# A nanobody against the sulfurtransferase TusE

TusE is a bacterial protein that relays sulfur for the modification of transfer RNA. The site on it combines a partly hydrophobic stretch of strand, neighbouring loops and an acidic helical patch. All structures and outcomes here are model predictions, and experiments might find different effects on binding.

The target sequence is: MTDAVPSAKKKLHPVVRTFGGRDVLFDNEGFFNDYEDWDEDIAGVLACESGIATLTDAHWRVIRFLREFYLGHGRAPLNKQLKKGTGMTLVELERLFPDGIKNGARRIAGLPNPKSCT

The starting binder, a 122-residue nanobody, is: QVQLQESGGGLVQAGGSLRLSCAASGTLTNIVTMGWYRQAPGKERELVASIRSDGSIQYADSVKGRFTISRDNAKNTVYLQMNSLKPEDTAVYYCAVKLRILGPRPYNEYYWGQGTQVTVSS

Co-folded model of the target and the binder:
Amino acid sequence: MTDAVPSAKKKLHPVVRTFGGRDVLFDNEGFFNDYEDWDEDIAGVLACESGIATLTDAHWRVIRFLREFYLGHGRAPLNKQLKKGTGMTLVELERLFPDGIKNGARRIAGLPNPKSCT
Amino acid sequence: QVQLQESGGGLVQAGGSLRLSCAASGTLTNIVTMGWYRQAPGKERELVASIRSDGSIQYADSVKGRFTISRDNAKNTVYLQMNSLKPEDTAVYYCAVKLRILGPRPYNEYYWGQGTQVTVSS
Repeated sequence: MTDAVPSAKKKLHPVVRTFGGRDVLFDNEGFFNDYEDWDEDIAGVLACESGIATLTDAHWRVIRFLREFYLGHGRAPLNKQLKKGTGMTLVELERLFPDGIKNGARRIAGLPNPKSCT
Repeated sequence: QVQLQESGGGLVQAGGSLRLSCAASGTLTNIVTMGWYRQAPGKERELVASIRSDGSIQYADSVKGRFTISRDNAKNTVYLQMNSLKPEDTAVYYCAVKLRILGPRPYNEYYWGQGTQVTVSS
């Protein structure tokens, strides 16, 4: 990475978190280690942590697009693919997901850390 | 319905080695992973090493090159060979099995052993 800090390397350090009595493995940046561990109840908890009290139909359109794209391509969509696929502007996406696309929408959708995608 | 028996922990000097064993019994259907996790006081439980059912292996970066996970399928036993131990490796080590729980809404669930203490003195 051309913008990586020269004195430190990012380390894979997955940790266990508990959601409603279920243990789930996350990486140290808060992304799912295994995207198949995701379900809608966990998504709701992550959304609440990100300041989203209720996932609306608009939220679910983004989340489902992200998950369907990942299943079909083996990677997360680029932002321009997300905007085209959902029909939403960046402003609309940022209003829906206060923590942004990466730390908000992708994380709530249970996609792996973008560094593990193409 | 799943029982995990860990063994092999103890006190060792830095640079030393330990071998952990975990025998799994009970209803072991639809295994997703078997592996080792560790937890130091005041810290989150973290992955050390795991083996997926297809044989692929994941290690935490902090243990790569020093620890080796292996599995004996005939005995449903998973091992962790820990070499070049450091004081930072001090923790309770837990064996875990992640199973796919079938039903109308399938999900994954971890089953944990009781843990075994590993202490590495400087």

Residues are numbered sequentially along each chain, not by an antibody scheme. The binder's framework lies along the target's Lys11 to Val16, while its loops CDR2 and CDR3 reach the target's Arg22, Asp23, Asn33, Asp34 and Asp37. Each variant is made from the current lead, initially the starting binder, and compared with it.

## Where CDR2 and CDR3 meet the acidic surface

How does a variant with Arg100 to Ser and Tyr110 to Trp, both in CDR3, stack up against the current lead? It is predicted to fall far behind. The binder's Arg100 only grazes the target's Glu36, while Tyr110 rests against the target's Asp23. The variant cannot be placed reliably on the target. Lost positive charge or an oversized ring could be responsible.

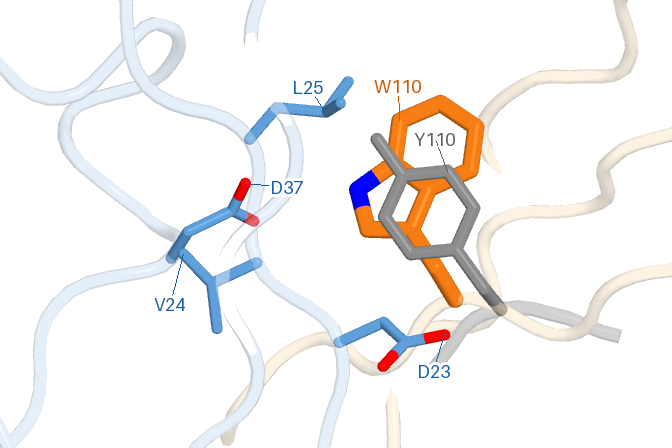
Tyr110 to Trp, with the old side chain in gray, the new one in orange, and the target's Asp23, Val24, Leu25 and Asp37 in blue. Here and below, any dashes link polar atoms that lie close in one sampled model; the text follows the consensus of the predictions, so the two can differ.

Is Arg52 to Asn, in CDR2, beneficial, detrimental or neutral? Strongly detrimental, by the prediction. The binder's arginine forms a salt bridge with the target's Asp34. Asparagine is shorter and uncharged, so it cannot supply that bridge, and no convincing complex emerges.

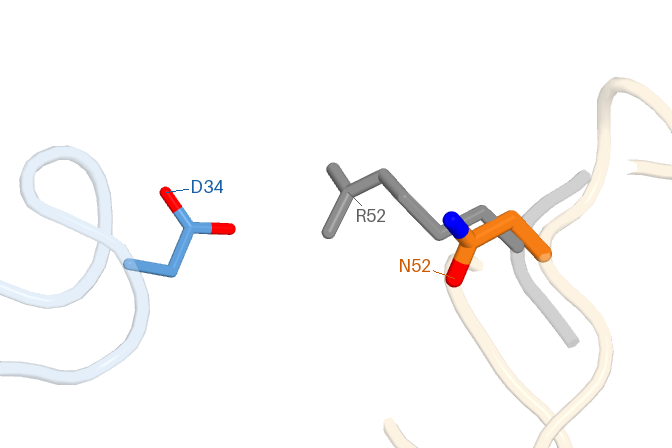
Arg52 to Asn, beside the target's Asp34.

Does Gln58 to Asn, also in CDR2, make the binder stickier? No, it is predicted to be much less sticky. The binder's Gln58 hydrogen bonds to the target's Asn33, whereas the variant has no dependable pose. Asparagine keeps the amide but is one carbon shorter, which suggests that reach matters.

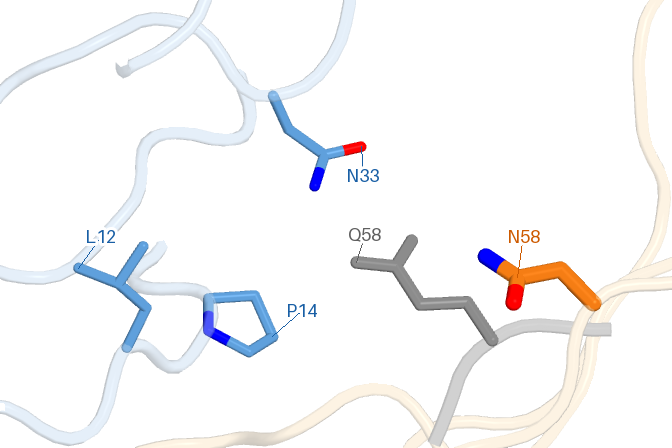
Gln58 to Asn, with the target's Leu12, Pro14 and Asn33.

Is it true that Arg52 to Tyr, with Asn108 to Asp in CDR3, would impair recognition? True, and severely in the model. The binder's Arg52 pairs with the target's Asp34, and Asn108 hydrogen bonds to the target's Asp37. The variant's placement is uncertain. Putting a carboxylate next to Asp37 could cause repulsion, but neither edit is isolated.

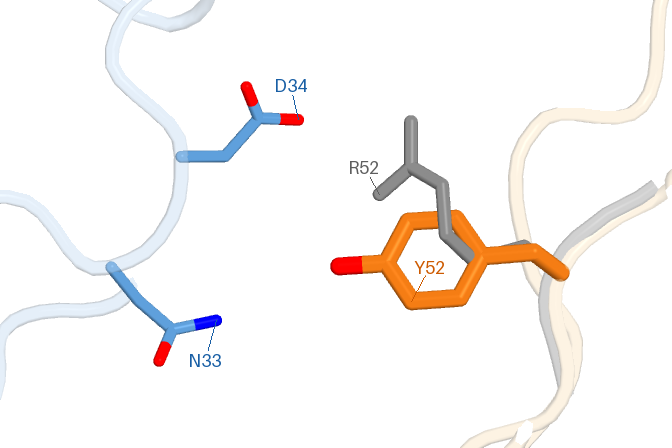
Arg52 to Tyr near the target's Asn33 and Asp34, with the variant laid onto the earlier design's pose.

Where does Arg52 to Lys stand against the current lead? Far behind on predicted binding. Lysine could in principle keep the salt bridge to the target's Asp34, yet no trustworthy arrangement appears. Charge alone is evidently not enough in this binder, perhaps because lysine lacks arginine's flat, hydrogen-bonding head.

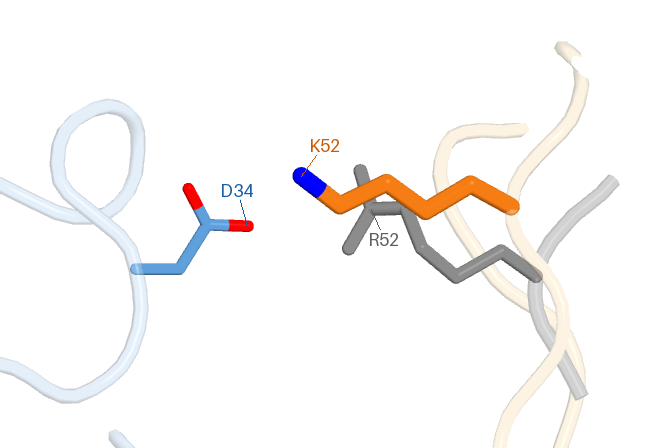
Arg52 to Lys, next to the target's Asp34.

Would you call Arg52 to Asn, with Arg105 to His in CDR3, helpful, harmful or neutral? The prediction is very harmful. The binder gives up the arginine that bridges to the target's Asp34 and another that brushes Asp41, and its pose becomes unclear. Asn52 already fares badly alone, so we learn little about His105.

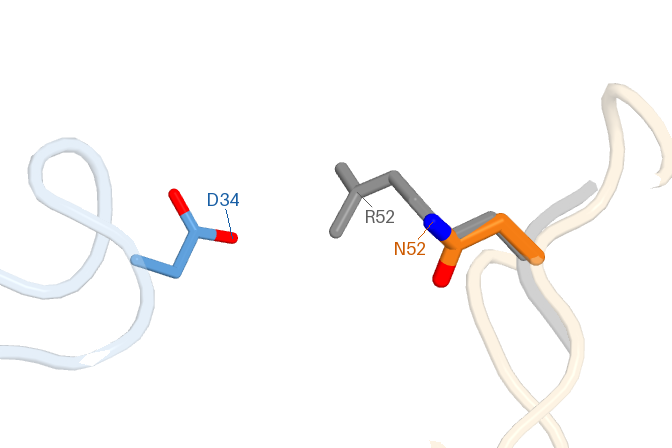
Arg52 to Asn by the target's Asp34, with the variant superposed on the earlier design's pose.

## CDR3 along the target's strand

Does Tyr110 to Leu give a stickier binder? No, predicted binding is far weaker. The binder's tyrosine lies against the target's Asp23, and with leucine there is no credible docking. A branched hydrophobic side chain may be a poor substitute for a flat ring here.

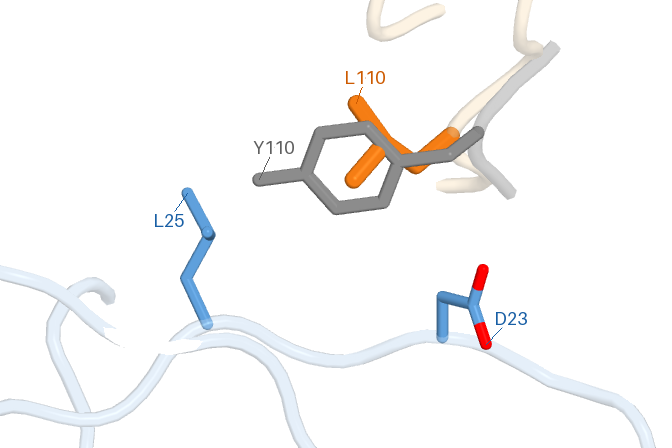
Tyr110 to Leu, with the target's Asp23 and Leu25.

Would Arg100 to Ile together with Tyr110 to Thr impair recognition? Yes, heavily, the model says. The binder loses a positive charge near the target's Glu36 and the ring against Asp23, and it finds no settled position. Threonine offers a hydroxyl but little surface, though either edit could be the cause.

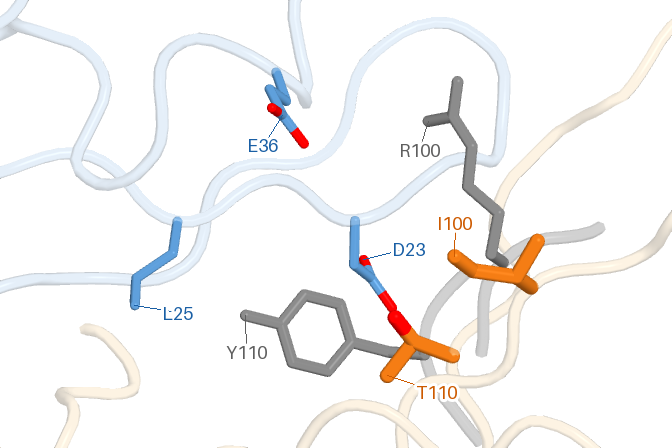
Arg100 to Ile and Tyr110 to Thr near the target's Asp23, Leu25 and Glu36, with the variant laid onto the earlier design's pose.

How does Tyr107 to Leu, in CDR3, compare with the current lead? It comes out ahead on predicted binding. The binder's leucine presses against the target's Arg22, as the tyrosine does. In addition, the binder's Asn108 gains a backbone hydrogen bond to Arg22, and its Lys98 now nestles against the target's Asp37. The smaller side chain may let the loop seat more closely. Leu107 is carried forward.

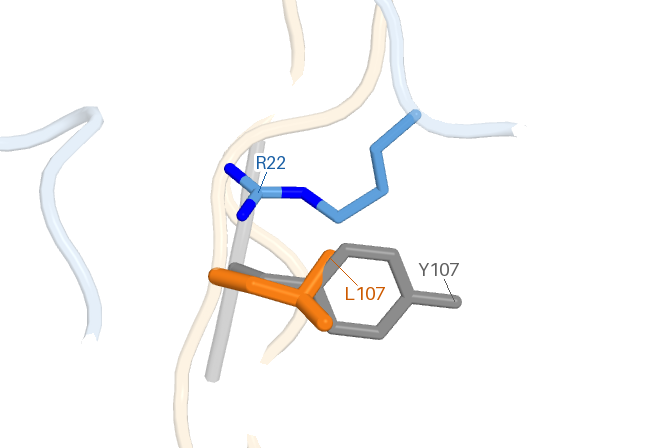
Tyr107 to Leu, against the target's Arg22.

## The Asn33–Asp34 loop and the surface around Arg22

Is Gln58 to Glu, with Leu107 back to Tyr, a gain, a loss or neither? A large predicted loss. The current lead's Gln58 bonds to the target's Asn33 and its Leu107 touches Arg22, but the variant yields no reliable complex. The reversal undoes a gain, while glutamate removes a hydrogen-bond donor and adds negative charge facing an acidic site. Both may contribute.

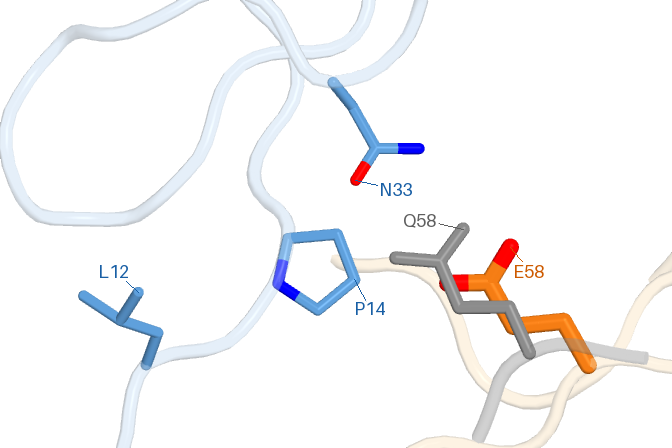
Gln58 to Glu, with the target's Leu12, Pro14 and Asn33.

Do Val32 to Trp, in CDR1, and Tyr110 to His make the binder stickier? No, far less sticky in the model. The binder's Val32 just reaches the target's Asp34, and Tyr110 covers Asp23. The variant's position is unresolved. Tryptophan may crowd the loop, or histidine's smaller, more polar ring may fit poorly.

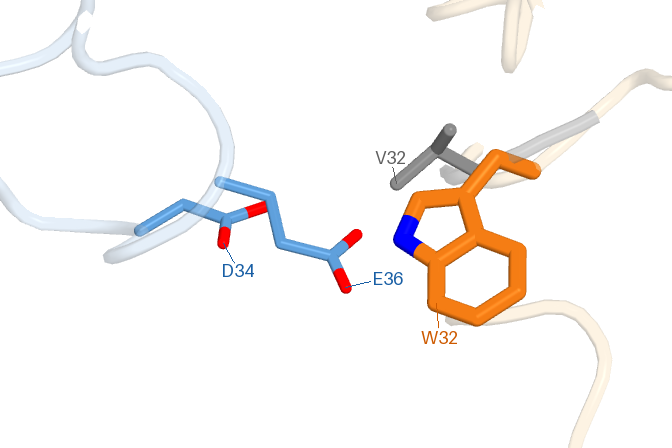
Val32 to Trp near the target's Asp34 and Glu36, with the variant overlaid on the earlier design's pose.

Is it true that Glu109 to Tyr, in CDR3, would impair recognition? Not true, as recognition is predicted to improve. The binder's glutamate has no lasting contact with the target, whereas tyrosine lies against the target's Arg22. The binder's Leu107 also gains contact with the target's Asp39, although Arg105 loses a salt bridge to the target's Asp41. Aromatic rings often sit well on arginine, and shedding a negative charge may suit this acidic site. Tyr109 joins Leu107 in the current lead.

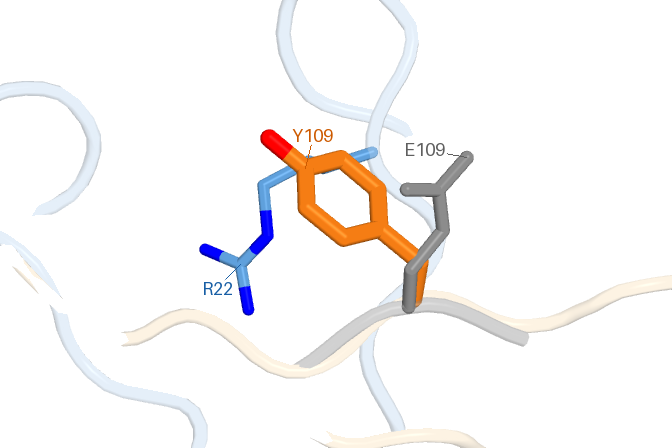
Glu109 to Tyr, beside the target's Arg22.

## Around the target's Asp23, Asp34 and Asp37

How does Arg52 to Gly measure up to the current lead? Roughly level in predicted binding, so it is not kept. Glycine gives up the salt bridge to the target's Asp34 and makes no steady contact of its own, while the binder's Arg105 regains its bridge to the target's Asp41. That may compensate, or the revised CDR3 may make the binder less reliant on position 52. Either way, the arginine appears dispensable in this background.

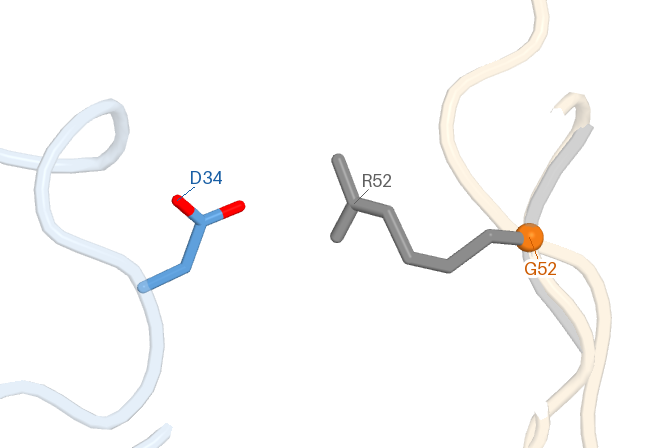
Arg52 to Gly, near the target's Asp34.

Which describes Tyr110 to Lys: beneficial, detrimental or neutral? Detrimental, by a wide predicted margin. A lysine on the binder might seem a natural partner for the target's Asp23, but replacing the ring that rests there leaves no convincing pose. Shape seems to count for more than opposite charge at this position.

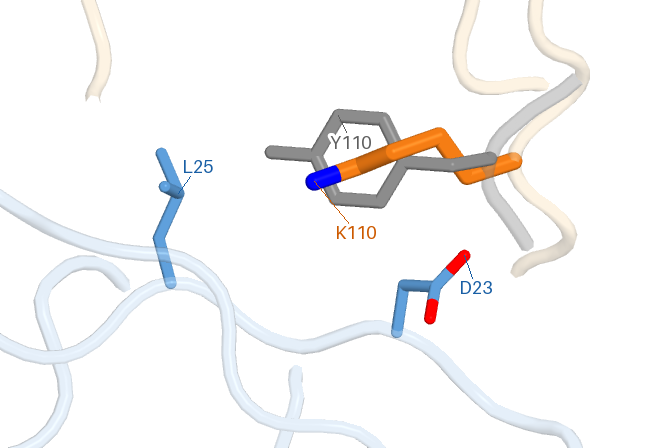
Tyr110 to Lys by the target's Asp23 and Leu25, with the variant placed on the earlier design's pose.

Does Lys98 to His, in CDR3, tighten the binder's hold? No, the predicted hold is much weaker. The binder's Lys98 forms salt bridges with the target's Asp34 and Asp37, and the variant cannot be docked with confidence. Histidine is shorter and mostly uncharged at neutral pH, so it probably cannot serve these carboxylates.

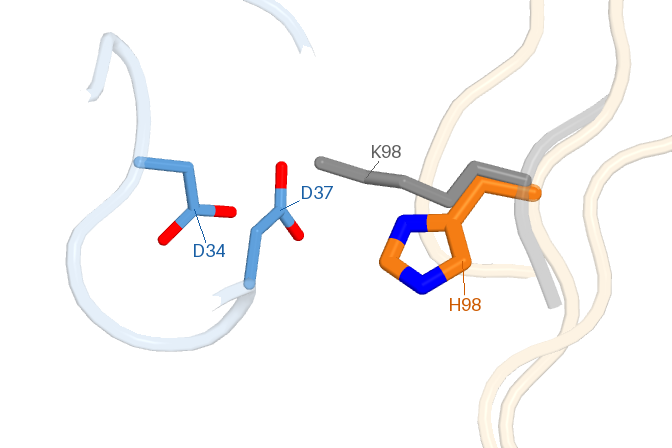
Lys98 to His near the target's Asp34 and Asp37, with the variant laid onto the earlier design's pose.

Would Tyr59 to Phe, in CDR2, with Tyr110 to Asp impair recognition? Yes, it is predicted to suffer badly. The binder's Tyr59 has no regular target contact, while Tyr110 sits against the target's Asp23. No dependable complex forms in the model. Trading that ring for a like charge is the likelier cause, although the edits are not separated.

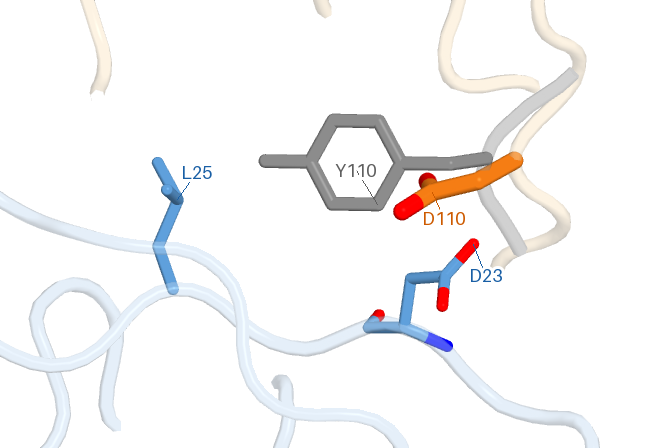
Tyr110 to Asp by the target's Asp23 and Leu25, with the variant superposed on the earlier design's pose.

Where does Val32 to Gly land relative to the current lead? Far behind, according to the prediction. The binder's valine only skims the target's Asp34, yet with glycine the pose is uncertain. So slight a contact does not explain the result, though valine may help hold CDR1 in shape.

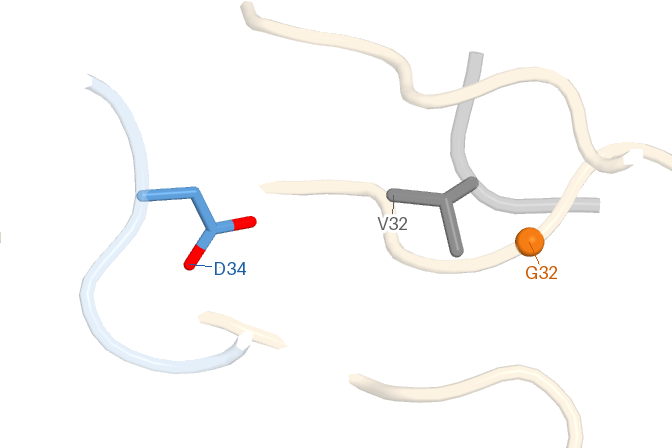
Val32 to Gly, near the target's Asp34.

Is Arg52 to Tyr together with Tyr110 to Phe beneficial, detrimental or neutral? Beneficial, the model predicts. In place of the salt bridge, the binder's Tyr52 hydrogen bonds to the target's Asn33 and Asp34 and leans against Asp34. Phe110 keeps the contact with the target's Asp23 without a hydroxyl. The new contacts are at position 52, but neither edit can claim the gain alone. The earlier poor result with Tyr52 may reflect its partner Asp108 or the older CDR3. Both edits are kept.

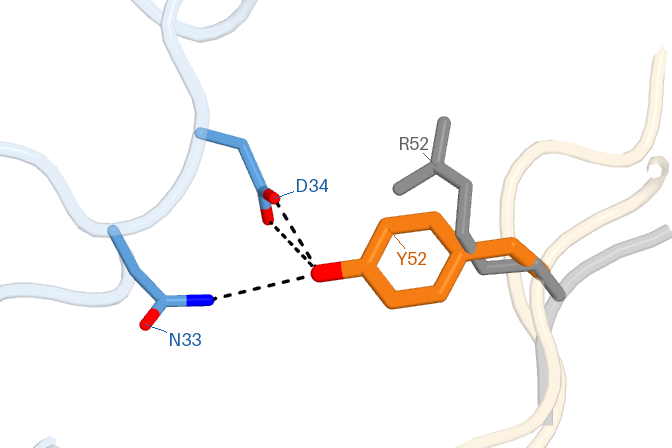
Arg52 to Tyr, with the target's Asn33 and Asp34.

## The whole interface

The best design overall carries Arg52 to Tyr, Tyr107 to Leu, Glu109 to Tyr and Tyr110 to Phe. It is predicted to bind far better than the starting nanobody, and its interface is modelled with confidence.

Its sequence is: QVQLQESGGGLVQAGGSLRLSCAASGTLTNIVTMGWYRQAPGKERELVASIYSDGSIQYADSVKGRFTISRDNAKNTVYLQMNSLKPEDTAVYYCAVKLRILGPRPLNYFYWGQGTQVTVSS

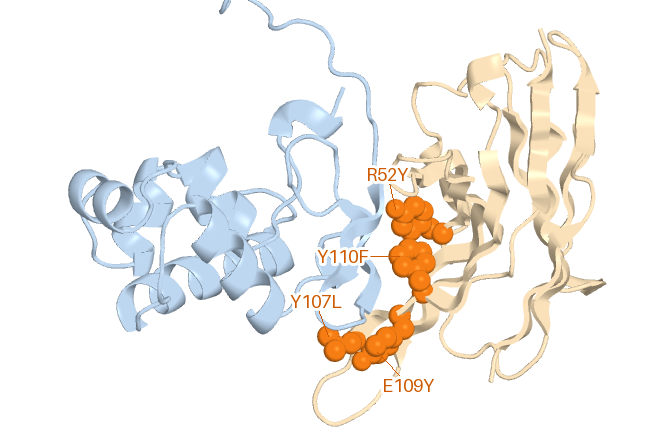
The final complex, with the target in pale blue, the binder in pale orange and the side chains that differ from the start as orange spheres.

What does this target want from a binder? The predictions rest on a framework that is never edited here. The binder's Arg45, Leu47 and Asp61 make backbone hydrogen bonds to the target's Val16, Pro14 and Leu12, respectively, while Tyr37 meets the target's Leu25 and Trp112 meets its Val16 and Asp23.

Facing the target's Asn33, Asp34 and Asp37, the predictions favor a long positive side chain at binder position 98, glutamine at 58 and a neutral amide at 108. Position 52 depends on its setting: the starting binder tolerates neither asparagine nor lysine, but with the revised CDR3 glycine is neutral and tyrosine features in the best design. Around the target's Arg22 and Asp23, they favor leucine at binder position 107, tyrosine at 109, and phenylalanine or tyrosine at 110.

The predictions argue against shortening the binder's Gln58, replacing Lys98 with histidine, stripping Val32 of its side chain, or exchanging the ring at 110 for leucine or lysine. New acidic residues also look unfavorable, although they appear only alongside other edits.